# Side-chain changes at a nanobody interface with a DUF6980 protein

The surface covered by the binder is largely helical, bordered by loops and by the C-terminal tail of the target, and it mixes nonpolar side chains with charged ones. The target is a DUF6980 domain-containing protein from Alphaproteobacteria, of which the sequence shown may be a single domain. The binder is a 121-residue nanobody (VHH). All structures and binding effects here are predictions from computer models, not measurements.

Target sequence: MIESTLRDDFPDLFRFIDRGECGLGYSARFREFHLAIEPGSSAVQGLTFCPFSGKPLPSSLRNVFFDALEAMGLINGLADVDKAPAEFQSELWWLSRGLPA

Starting nanobody: QVQLVESGGRLVQTGGSLRLSCAASGDTFSILVNGWFRQAPGKEREFVAAIDVASGSTYYADSVAGRFTISRDNAKNTVALQMNSLKPEDTAIYYCAALVRISPSRSQRYWGQGTQVTVSS

In silico complex, binder last:
Amino acid sequence: MIESTLRDDFPDLFRFIDRGECGLGYSARFREFHLAIEPGSSAVQGLTFCPFSGKPLPSSLRNVFFDALEAMGLINGLADVDKAPAEFQSELWWLSRGLPA
Amino acid sequence: QVQLVESGGRLVQTGGSLRLSCAASGDTFSILVNGWFRQAPGKEREFVAAIDVASGSTYYADSVAGRFTISRDNAKNTVALQMNSLKPEDTAIYYCAALVRISPSRSQRYWGQGTQVTVSS
């Protein structure tokens, strides 16, 4: 599983994500590591390097996700996510096509 | 870079059938989604059909569902649109499209030159 590999590569990062005591997070749908900007907001800042090891993180797939929806005629962003194919409702859409880090 | 070349557009009678083809060349390993769009005179380009390359799942605009079928030959990197039960309102320039992954976090859509389909009454 690609997440188990990420956990092996970035153990300190996932320790803090799993504790939930700070704003560090991971979105499986977008394969995106991020930092919450402020309490009560859904706004996040994407991370490109692990703040503990300094190693590069895999690139976020958020833009590719919405480009794919648009390519399938779903042009209204988040409002159209529920209309997307089943694999797009989780990490399956990028796992099934083997997108590299 | 990906290049797309459509073929098969012509004049057909109402109720007729037509098959469009699109050949992709260049960096085709990175194609995520193939699709067809169309543009009638005085109208904006509209979605017709798409196929997800990885899963083979297909998607259709309501106006063509049940009449048009998109398919892809992965070995040849060709995409086809089988159009049955054609109506005058299907008259348009049909464009092949490919969504291509150009970097780990970015994608870009490429278009063919278009092929004219005219459905006479």
């Amino acid at each position: 599983m690609i997440e188990s590999t990420l956990r092996d590569d970035f153990p300190d990062l996932f320790r803090f994500i799993d504790r939930g005591e700070c704003g560090l997070g991971y979105s499986a749908r977008f394969r995106e590591f991020h930092l919450a900007i402020e309490p009560g907001s859904s706004a996040v800042q994407g991370l490109t390097f692990c703040p503990f090891s300094g190693k590069p993180l895999p690139s976020s797939l958020r833009n590719v996700f919405f480009d794919a929806l648009e390519a399938m005629g779903l042009i209204n962003g988040l409002a159209d996510v529920d209309k997307a194919p089943a694999e797009f409702q989780s990490e399956l859409w990028w796992l099934s096509r083997g997108l590299p880090a | 870079q990906v290049q797309l070349v459509e073929s098969g557009g012509r004049l057909v009678q109402t109720g007729g059938s037509l098959r469009l083809s699109c050949a992709a060349s260049g960096d085709t390993f990175s194609i995520l989604v193939n699709g067809w769009f169309r543009q009638a005179p005085g109208k904006e380009r509209e979605f017709v059909a798409a196929i997800d390359v990885a899963s083979g799942s297909t998607y259709y605009a309501d106006s063509v569902a049940g009449r048009f079928t998109i398919s892809r030959d992965n070995a040849k990197n060709t995409v086809a649109l089988q159009m049955n039960s054609l109506k005058p309102e299907d008259t348009a320039i049909y464009y092949c499209a490919a969504l291509v992954r150009i970097s780990p976090s970015r994608s870009q859509r490429y278009w063919g030159q278009g092929t004219q389909v005219t459905v006479s009454s």

Residues are numbered sequentially along each chain, without an antibody numbering scheme. All mutations are in the binder. Each step modifies the current lead, meaning the best design so far, and is compared with it.

## The helix face around target A71 and M72

Step 1. The predicted binding call for A50M/Y59L is essentially no change. Both positions lie in CDR2, where A50 touches target M72 and Y59 lies against target M72 and P85. Methionine and leucine keep these same partners, while new contacts appear elsewhere: a backbone hydrogen bond between binder L32 and target R97, and contact between binder S57 and target P85. The pair seems to exchange one adequate nonpolar surface for another, and the starting design remains the current lead.

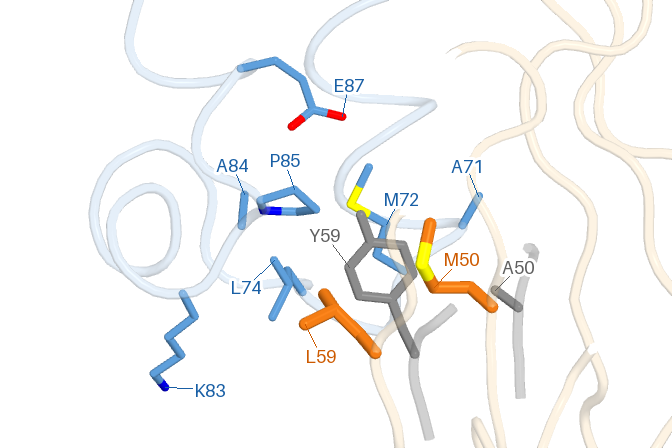
A50M/Y59L near target M72 and P85, with old side chains in gray, new ones in orange and target residues in blue. These views use one predicted model apiece and draw its polar contacts as dashes; the description keeps to bonds found in a majority of the models.

Step 2. After L99I, the binder is predicted to bind far more loosely. Binder L99, in CDR3, rests on the helical residues D67, A68 and A71 of the target, and with isoleucine the complex can no longer be modelled with confidence. The two side chains have the same size and similar hydrophobicity, but isoleucine branches closer to the backbone. Shape is therefore a plausible cause, and leucine is kept.

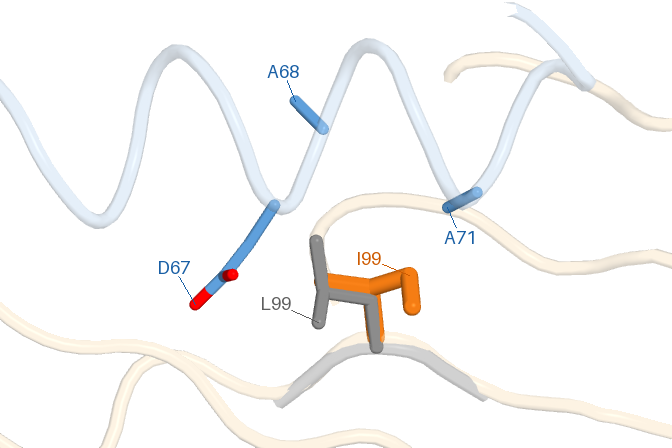
L99I laid onto the earlier design's pose, beside target D67, A68 and A71.

Step 3. The V33A variant is expected to bind much less strongly. V33 in CDR1 contacts target A71, whereas the alanine variant has no reliable placement on the target. Because target A71 offers only a methyl group, the binder presumably has to supply the bulk that closes the gap, and alanine may be too short. The mutation is dropped.

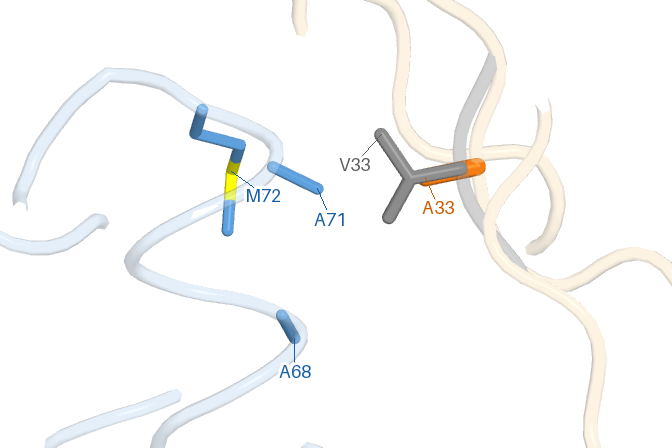
V33A superimposed on the earlier design's pose, with target A68, A71 and M72.

## The flanks near target V64, D67 and R97

Step 4. L32M is roughly neutral for predicted binding. L32 in CDR1 only grazes target V64, R97 and L99, and methionine makes fuller contact with V64 and R97. A flexible nonpolar chain can lie along both a valine and the hydrocarbon stem of an arginine, but the closer approach brings no evident benefit. The current lead is unchanged.

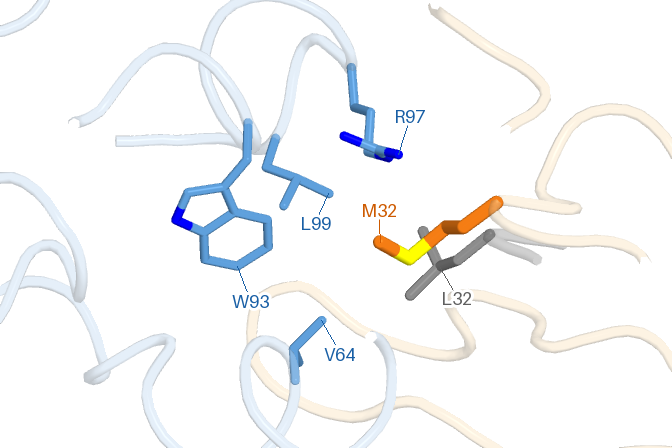
L32M among target V64, W93, R97 and L99.

Step 5. The computed call for S105N/S107V is a large loss. Of these CDR3 serines, S105 sits at the fringe of target S59, S60, N63 and V64, while S107 forms a hydrogen bond with target D67. No dependable binding geometry emerges for the double mutant. Valine has no hydroxyl to offer the aspartate, which could account for the result, although this step alone cannot separate the two mutations. Neither is retained.

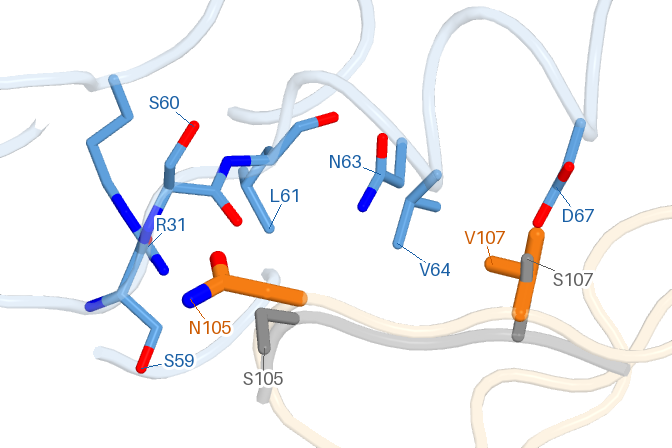
S105N/S107V laid onto the earlier design's pose, near target S59, S60, N63, V64 and D67.

Step 6. After D52E, the modelled binder likely binds more loosely. D52 in CDR2 forms a salt bridge with target R97 while lying close to the like-charged target E87. Glutamate preserves the charge, yet leaves the position of the binder uncertain. Its extra methylene may carry the carboxylate away from a good pairing with R97 or toward E87, so charge alone seems insufficient here. Aspartate stays.

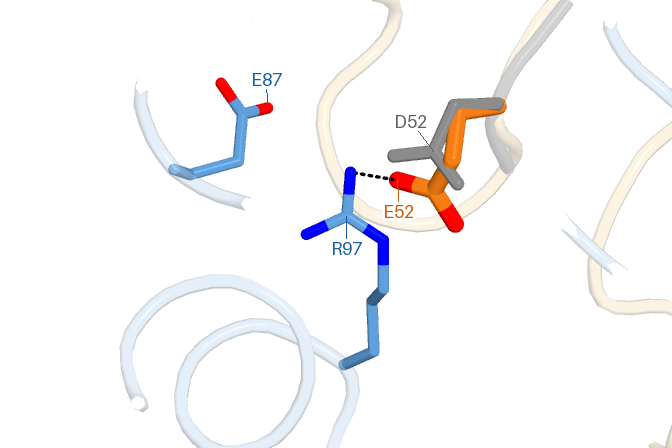
D52E with target E87 and R97.

## CDR1 and the adjoining CDR2 loop

Step 7. The V33I variant is predicted to bind more strongly. Where valine reaches target A71, isoleucine also reaches A68 and M72. The added carbon apparently fills space over the small alanines of the helix and extends the nonpolar contact to the methionine. This agrees with the loss on shortening the same side chain in step 3. The V33I design becomes the current lead.

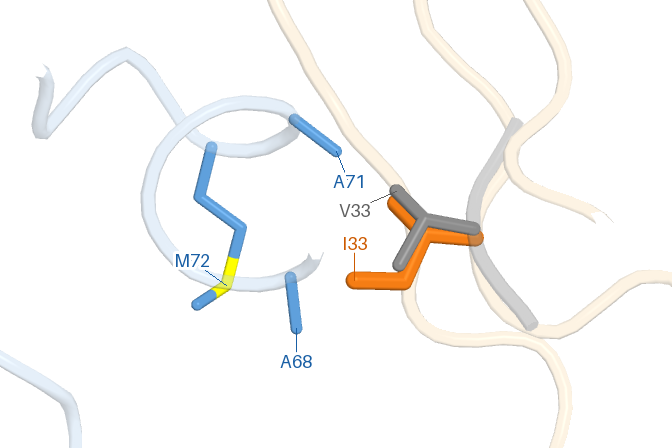
V33I against target A68, A71 and M72.

Step 8. S55Y is about neutral for computed binding. S55 in CDR2 makes only glancing contact with target E87. Tyrosine lies against target E87 and S96, and forms hydrogen bonds with S96 and the backbone of target L92. These additions do not explain the flat outcome, though polar bonds at an exposed edge often do little more than replace bonds to water. The tyrosine is not carried forward.

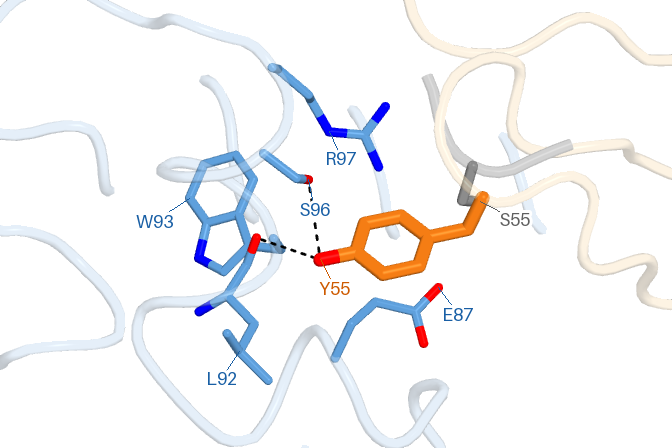
S55Y alongside target E87, L92 and S96.

Step 9. For L32Q, the predicted binding call is a large loss. Glutamine skims target V64, R97 and L99 much as leucine does, but binder I33 loses contact with target M72, and binder S107 loses the contact it has with target V64 in the current lead. Since methionine is tolerated here, the polar amide is a likelier cause than side-chain length. It may unsettle how the loops sit on the helix. Leucine remains.

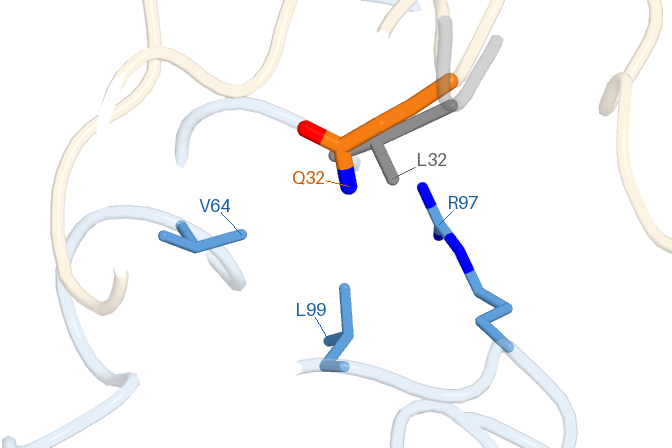
L32Q near target V64, R97 and L99.

Step 10. After L32E, the binder is expected to bind much more loosely. Glutamate turns a marginal contact into a salt bridge with target R97, but binder A54 separates from that arginine, binder R101 no longer rests against target P100, and binder S107 leaves target V64. The new ion pair does not appear to repay these losses. Taken together, the leucine, methionine, glutamine and glutamate results suggest that position 32 needs to be nonpolar, even beside an arginine. The mutation is set aside.

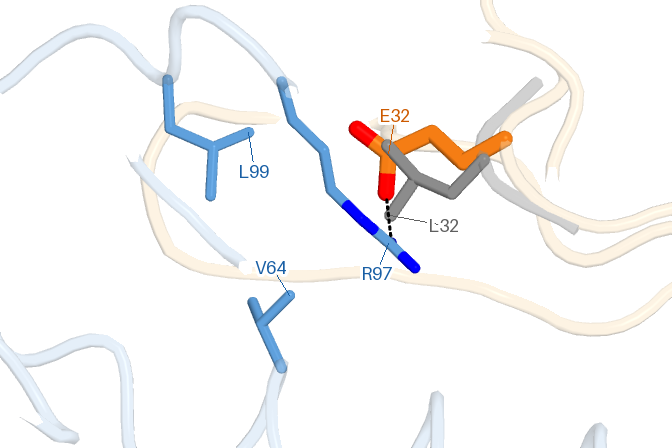
L32E with target R97 and the nearby V64 and L99.

## CDR3 and its partners in CDR1 and CDR2

Step 11. The D52W/R101W variant probably binds about as strongly as the current lead in the model. At position 52, the salt bridge to target R97 and the proximity to like-charged E87 give way to aromatic contacts with target F88 and W93. R101 in CDR3 lies against target L99 and P100 and forms a hydrogen bond with the P100 backbone, but is close to the positive target R31. Tryptophan gives up that bond, removes the charge and touches target V64, L99 and P100. Either both mutations matter little or their effects cancel, and the pair is not adopted.

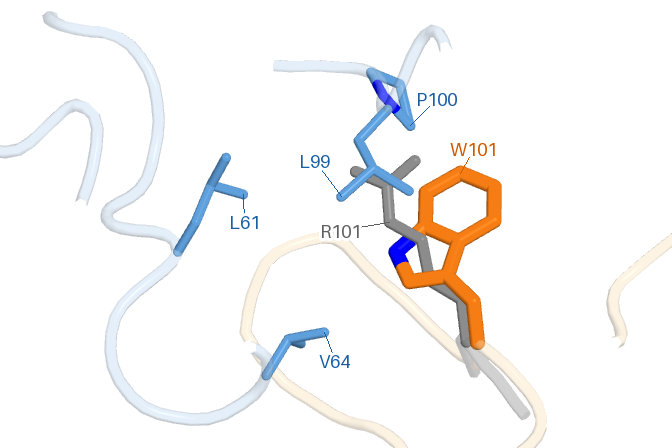
The R101W mutation of this pair, with target L61, V64, L99 and P100.

Step 12. L32Q/L99H is strongly unfavorable for predicted binding. The pair replaces the leucine bordering target V64, R97 and L99 and the leucine covering target D67, A68 and A71, both with more polar residues, and no convincing complex results. L32Q causes a large loss by itself, so the effect of histidine cannot be read from this step. Both leucines are kept.

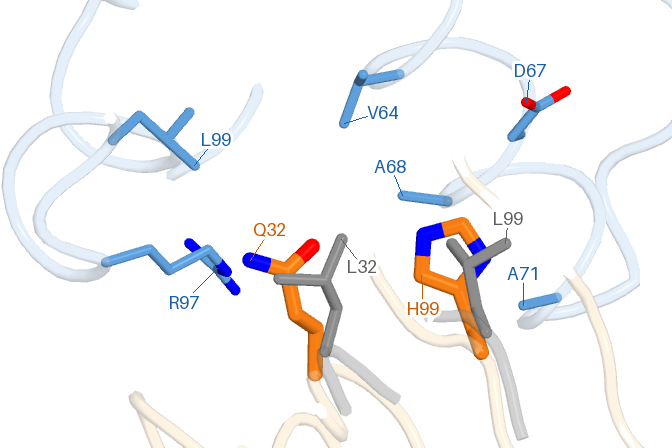
L32Q/L99H near target V64, D67, A68, A71, R97 and L99.

Step 13. The modelled call for S105N is no appreciable change. Serine lies just within reach of target S59, S60, N63 and V64, and asparagine settles against S59. One small polar residue seems as acceptable as another at this edge. The result points to S107V as the likely source of the loss in step 5, with the caveat that the earlier design lacked V33I. The current lead stands.

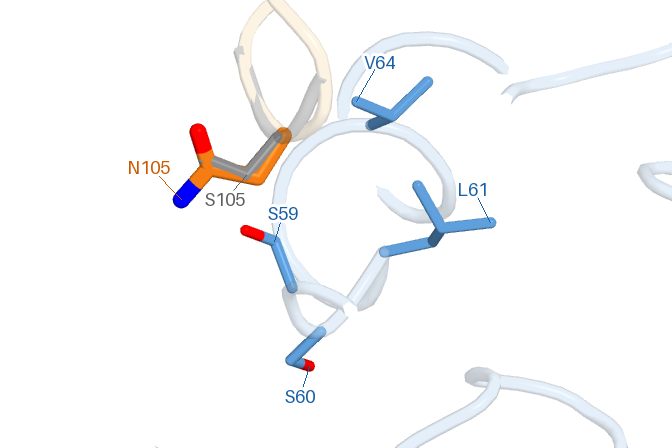
S105N beside target S59, S60, L61 and V64.

Step 14. After R101W alone, the binder is predicted to bind more tightly. The arginine's backbone hydrogen bond to target P100 is lost, as is its proximity to target R31. The indole keeps contact with target L99 and P100 and adds target L61, V64, W93, W94 and R97. Elsewhere, binder L32 closes on target R97 and binder S57 gains a hydrogen bond with target E87.

This largely hydrophobic site plausibly suits a broad ring better than a charged chain, and relief of repulsion may also contribute. Comparison with step 11, where W101 reaches less of the site, suggests that D52W offsets the benefit. R101W joins V33I in the current lead.

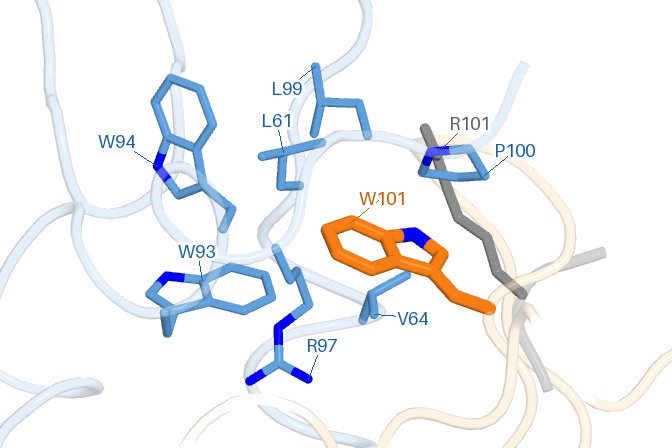
R101W among target L61, V64, W93, W94, R97, L99 and P100.

## CDR2 and CDR3 along the target helix

Step 15. The A50L variant is expected to bind far less strongly. A50 contacts target M72, and with leucine the model finds no well-supported arrangement of the two proteins. Size alone is an incomplete explanation, because methionine is tolerated in step 1, although together with Y59L and in an earlier design. Branched leucine may crowd M72 where a flexible chain can bend aside, or the neighboring Y59 may leave it too little room. Alanine is retained.

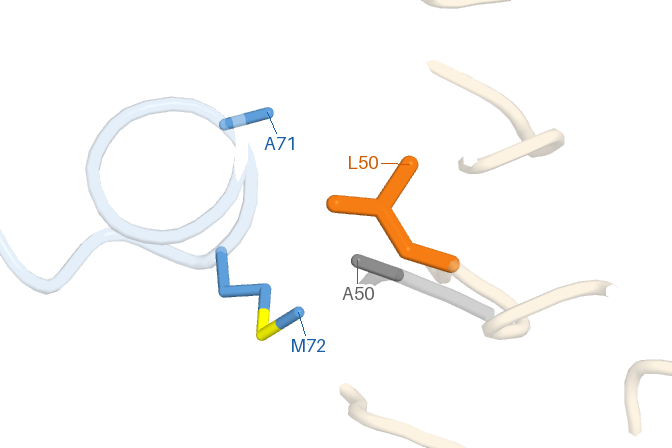
A50L facing target A71 and M72.

Step 16. Y59R/S105D is favorable for predicted binding. In the current lead, binder Y59 contacts target M72. Arginine instead forms a hydrogen bond with the M72 backbone and lies against target L74, a role that suits a long hydrocarbon stem ending in hydrogen-bond donors. D105, like the serine before it, only brushes target S59, S60, N63 and V64. The visible change is at position 59, but neither mutation is tested alone, so the gain belongs to the pair. Both enter the current lead.

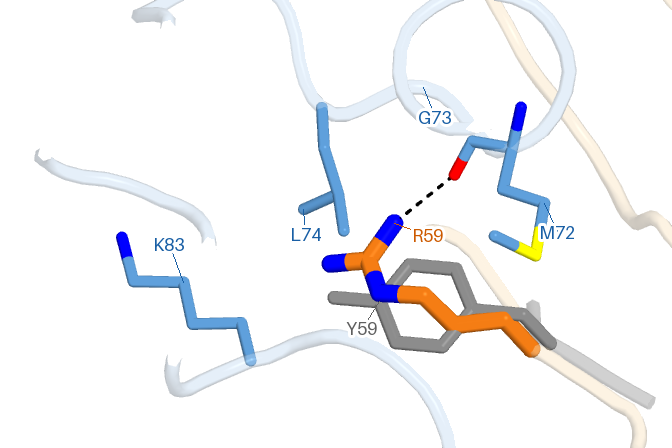
The Y59R mutation of this pair, with target M72, G73, L74 and K83.

Step 17. The computed binding call for L99T is a large loss. Leucine still covers target D67, A68 and A71, and the threonine variant cannot be placed on the target with any assurance. Threonine is shorter and more polar and, like isoleucine, branches next to the backbone. Both single substitutions are consistent with a site that depends on the reach and shape of leucine, which stays in place.

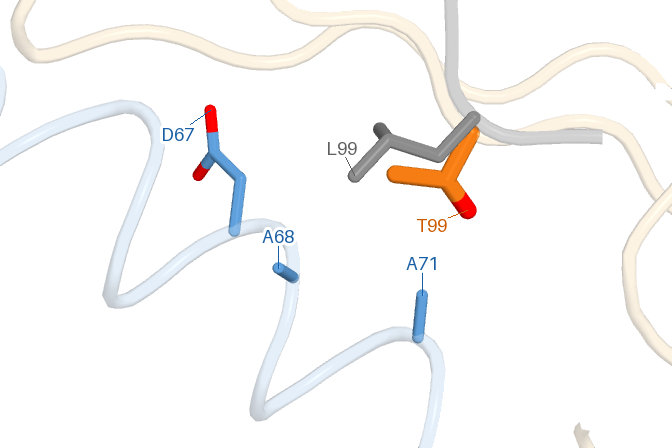
L99T overlaid on the earlier design's pose, with target D67, A68 and A71.

Step 18. After D52G, the binder is predicted to bind far more loosely. The salt bridge to target R97 disappears and the binder shifts, leaving G52 in faint contact with target D67 and E70, while binder L32 loses target R97. Escaping the like charge of target E87 evidently does not compensate. Aspartate may help to fix the binder's orientation, and glycine, unlike tryptophan, offers no substitute contacts and could also loosen the loop. The mutation is not kept.

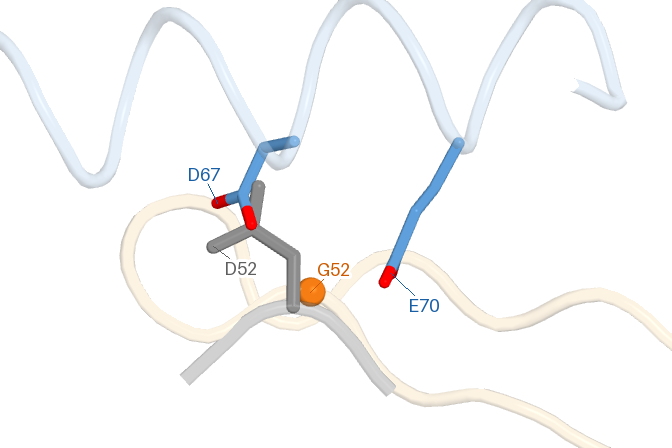
D52G near target D67 and E70, with the old binder laid onto the new pose.

## The resulting interface

The best design overall carries V33I/Y59R/R101W/S105D. Its interface is modelled with confidence, and it is predicted to bind far better than the starting nanobody.

Final nanobody: QVQLVESGGRLVQTGGSLRLSCAASGDTFSILINGWFRQAPGKEREFVAAIDVASGSTRYADSVAGRFTISRDNAKNTVALQMNSLKPEDTAIYYCAALVWISPDRSQRYWGQGTQVTVSS

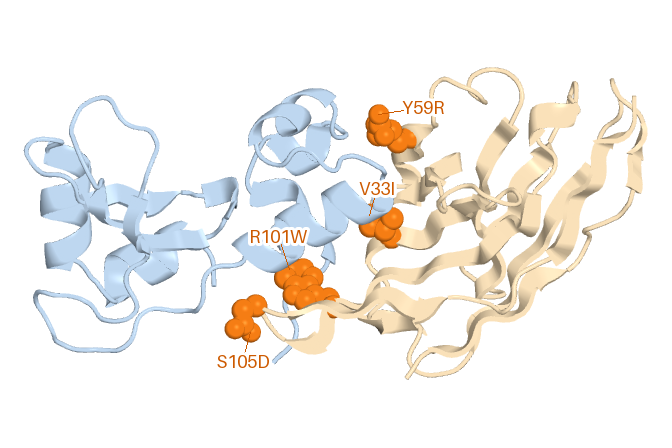
The whole final complex, with the target in pale blue, the binder in pale orange and the side chains that differ from the start as orange spheres.

The predictions favor closely fitted nonpolar cover for the target helix at A68, A71 and M72. The binder supplies it with isoleucine at 33, leucine at 99 and a small alanine at 50, supported by framework F47 against target M72 and G73. They also favor tryptophan at binder position 101, in the site formed by target L61, V64, W93, W94, R97, L99 and P100, and a nonpolar leucine or methionine at binder position 32.

Around these contacts, the models favor aspartate at binder position 52 for target R97 and, less directly, serine at 107 for target D67. Arginine at binder position 59, which reaches the backbone of target M72, is supported only in combination with aspartate at 105. The peripheral binder positions 55 and 105 appear tolerant of the residues tried.

The changes to avoid, on these predictions, are shortening the binder's side chain at 33, isoleucine or threonine at 99, leucine at 50, glutamine or glutamate at 32, and lengthening or removing the acidic side chain at 52. A new hydrogen bond or salt bridge does not by itself improve predicted binding to this surface, particularly when it comes at the expense of neighboring nonpolar contacts.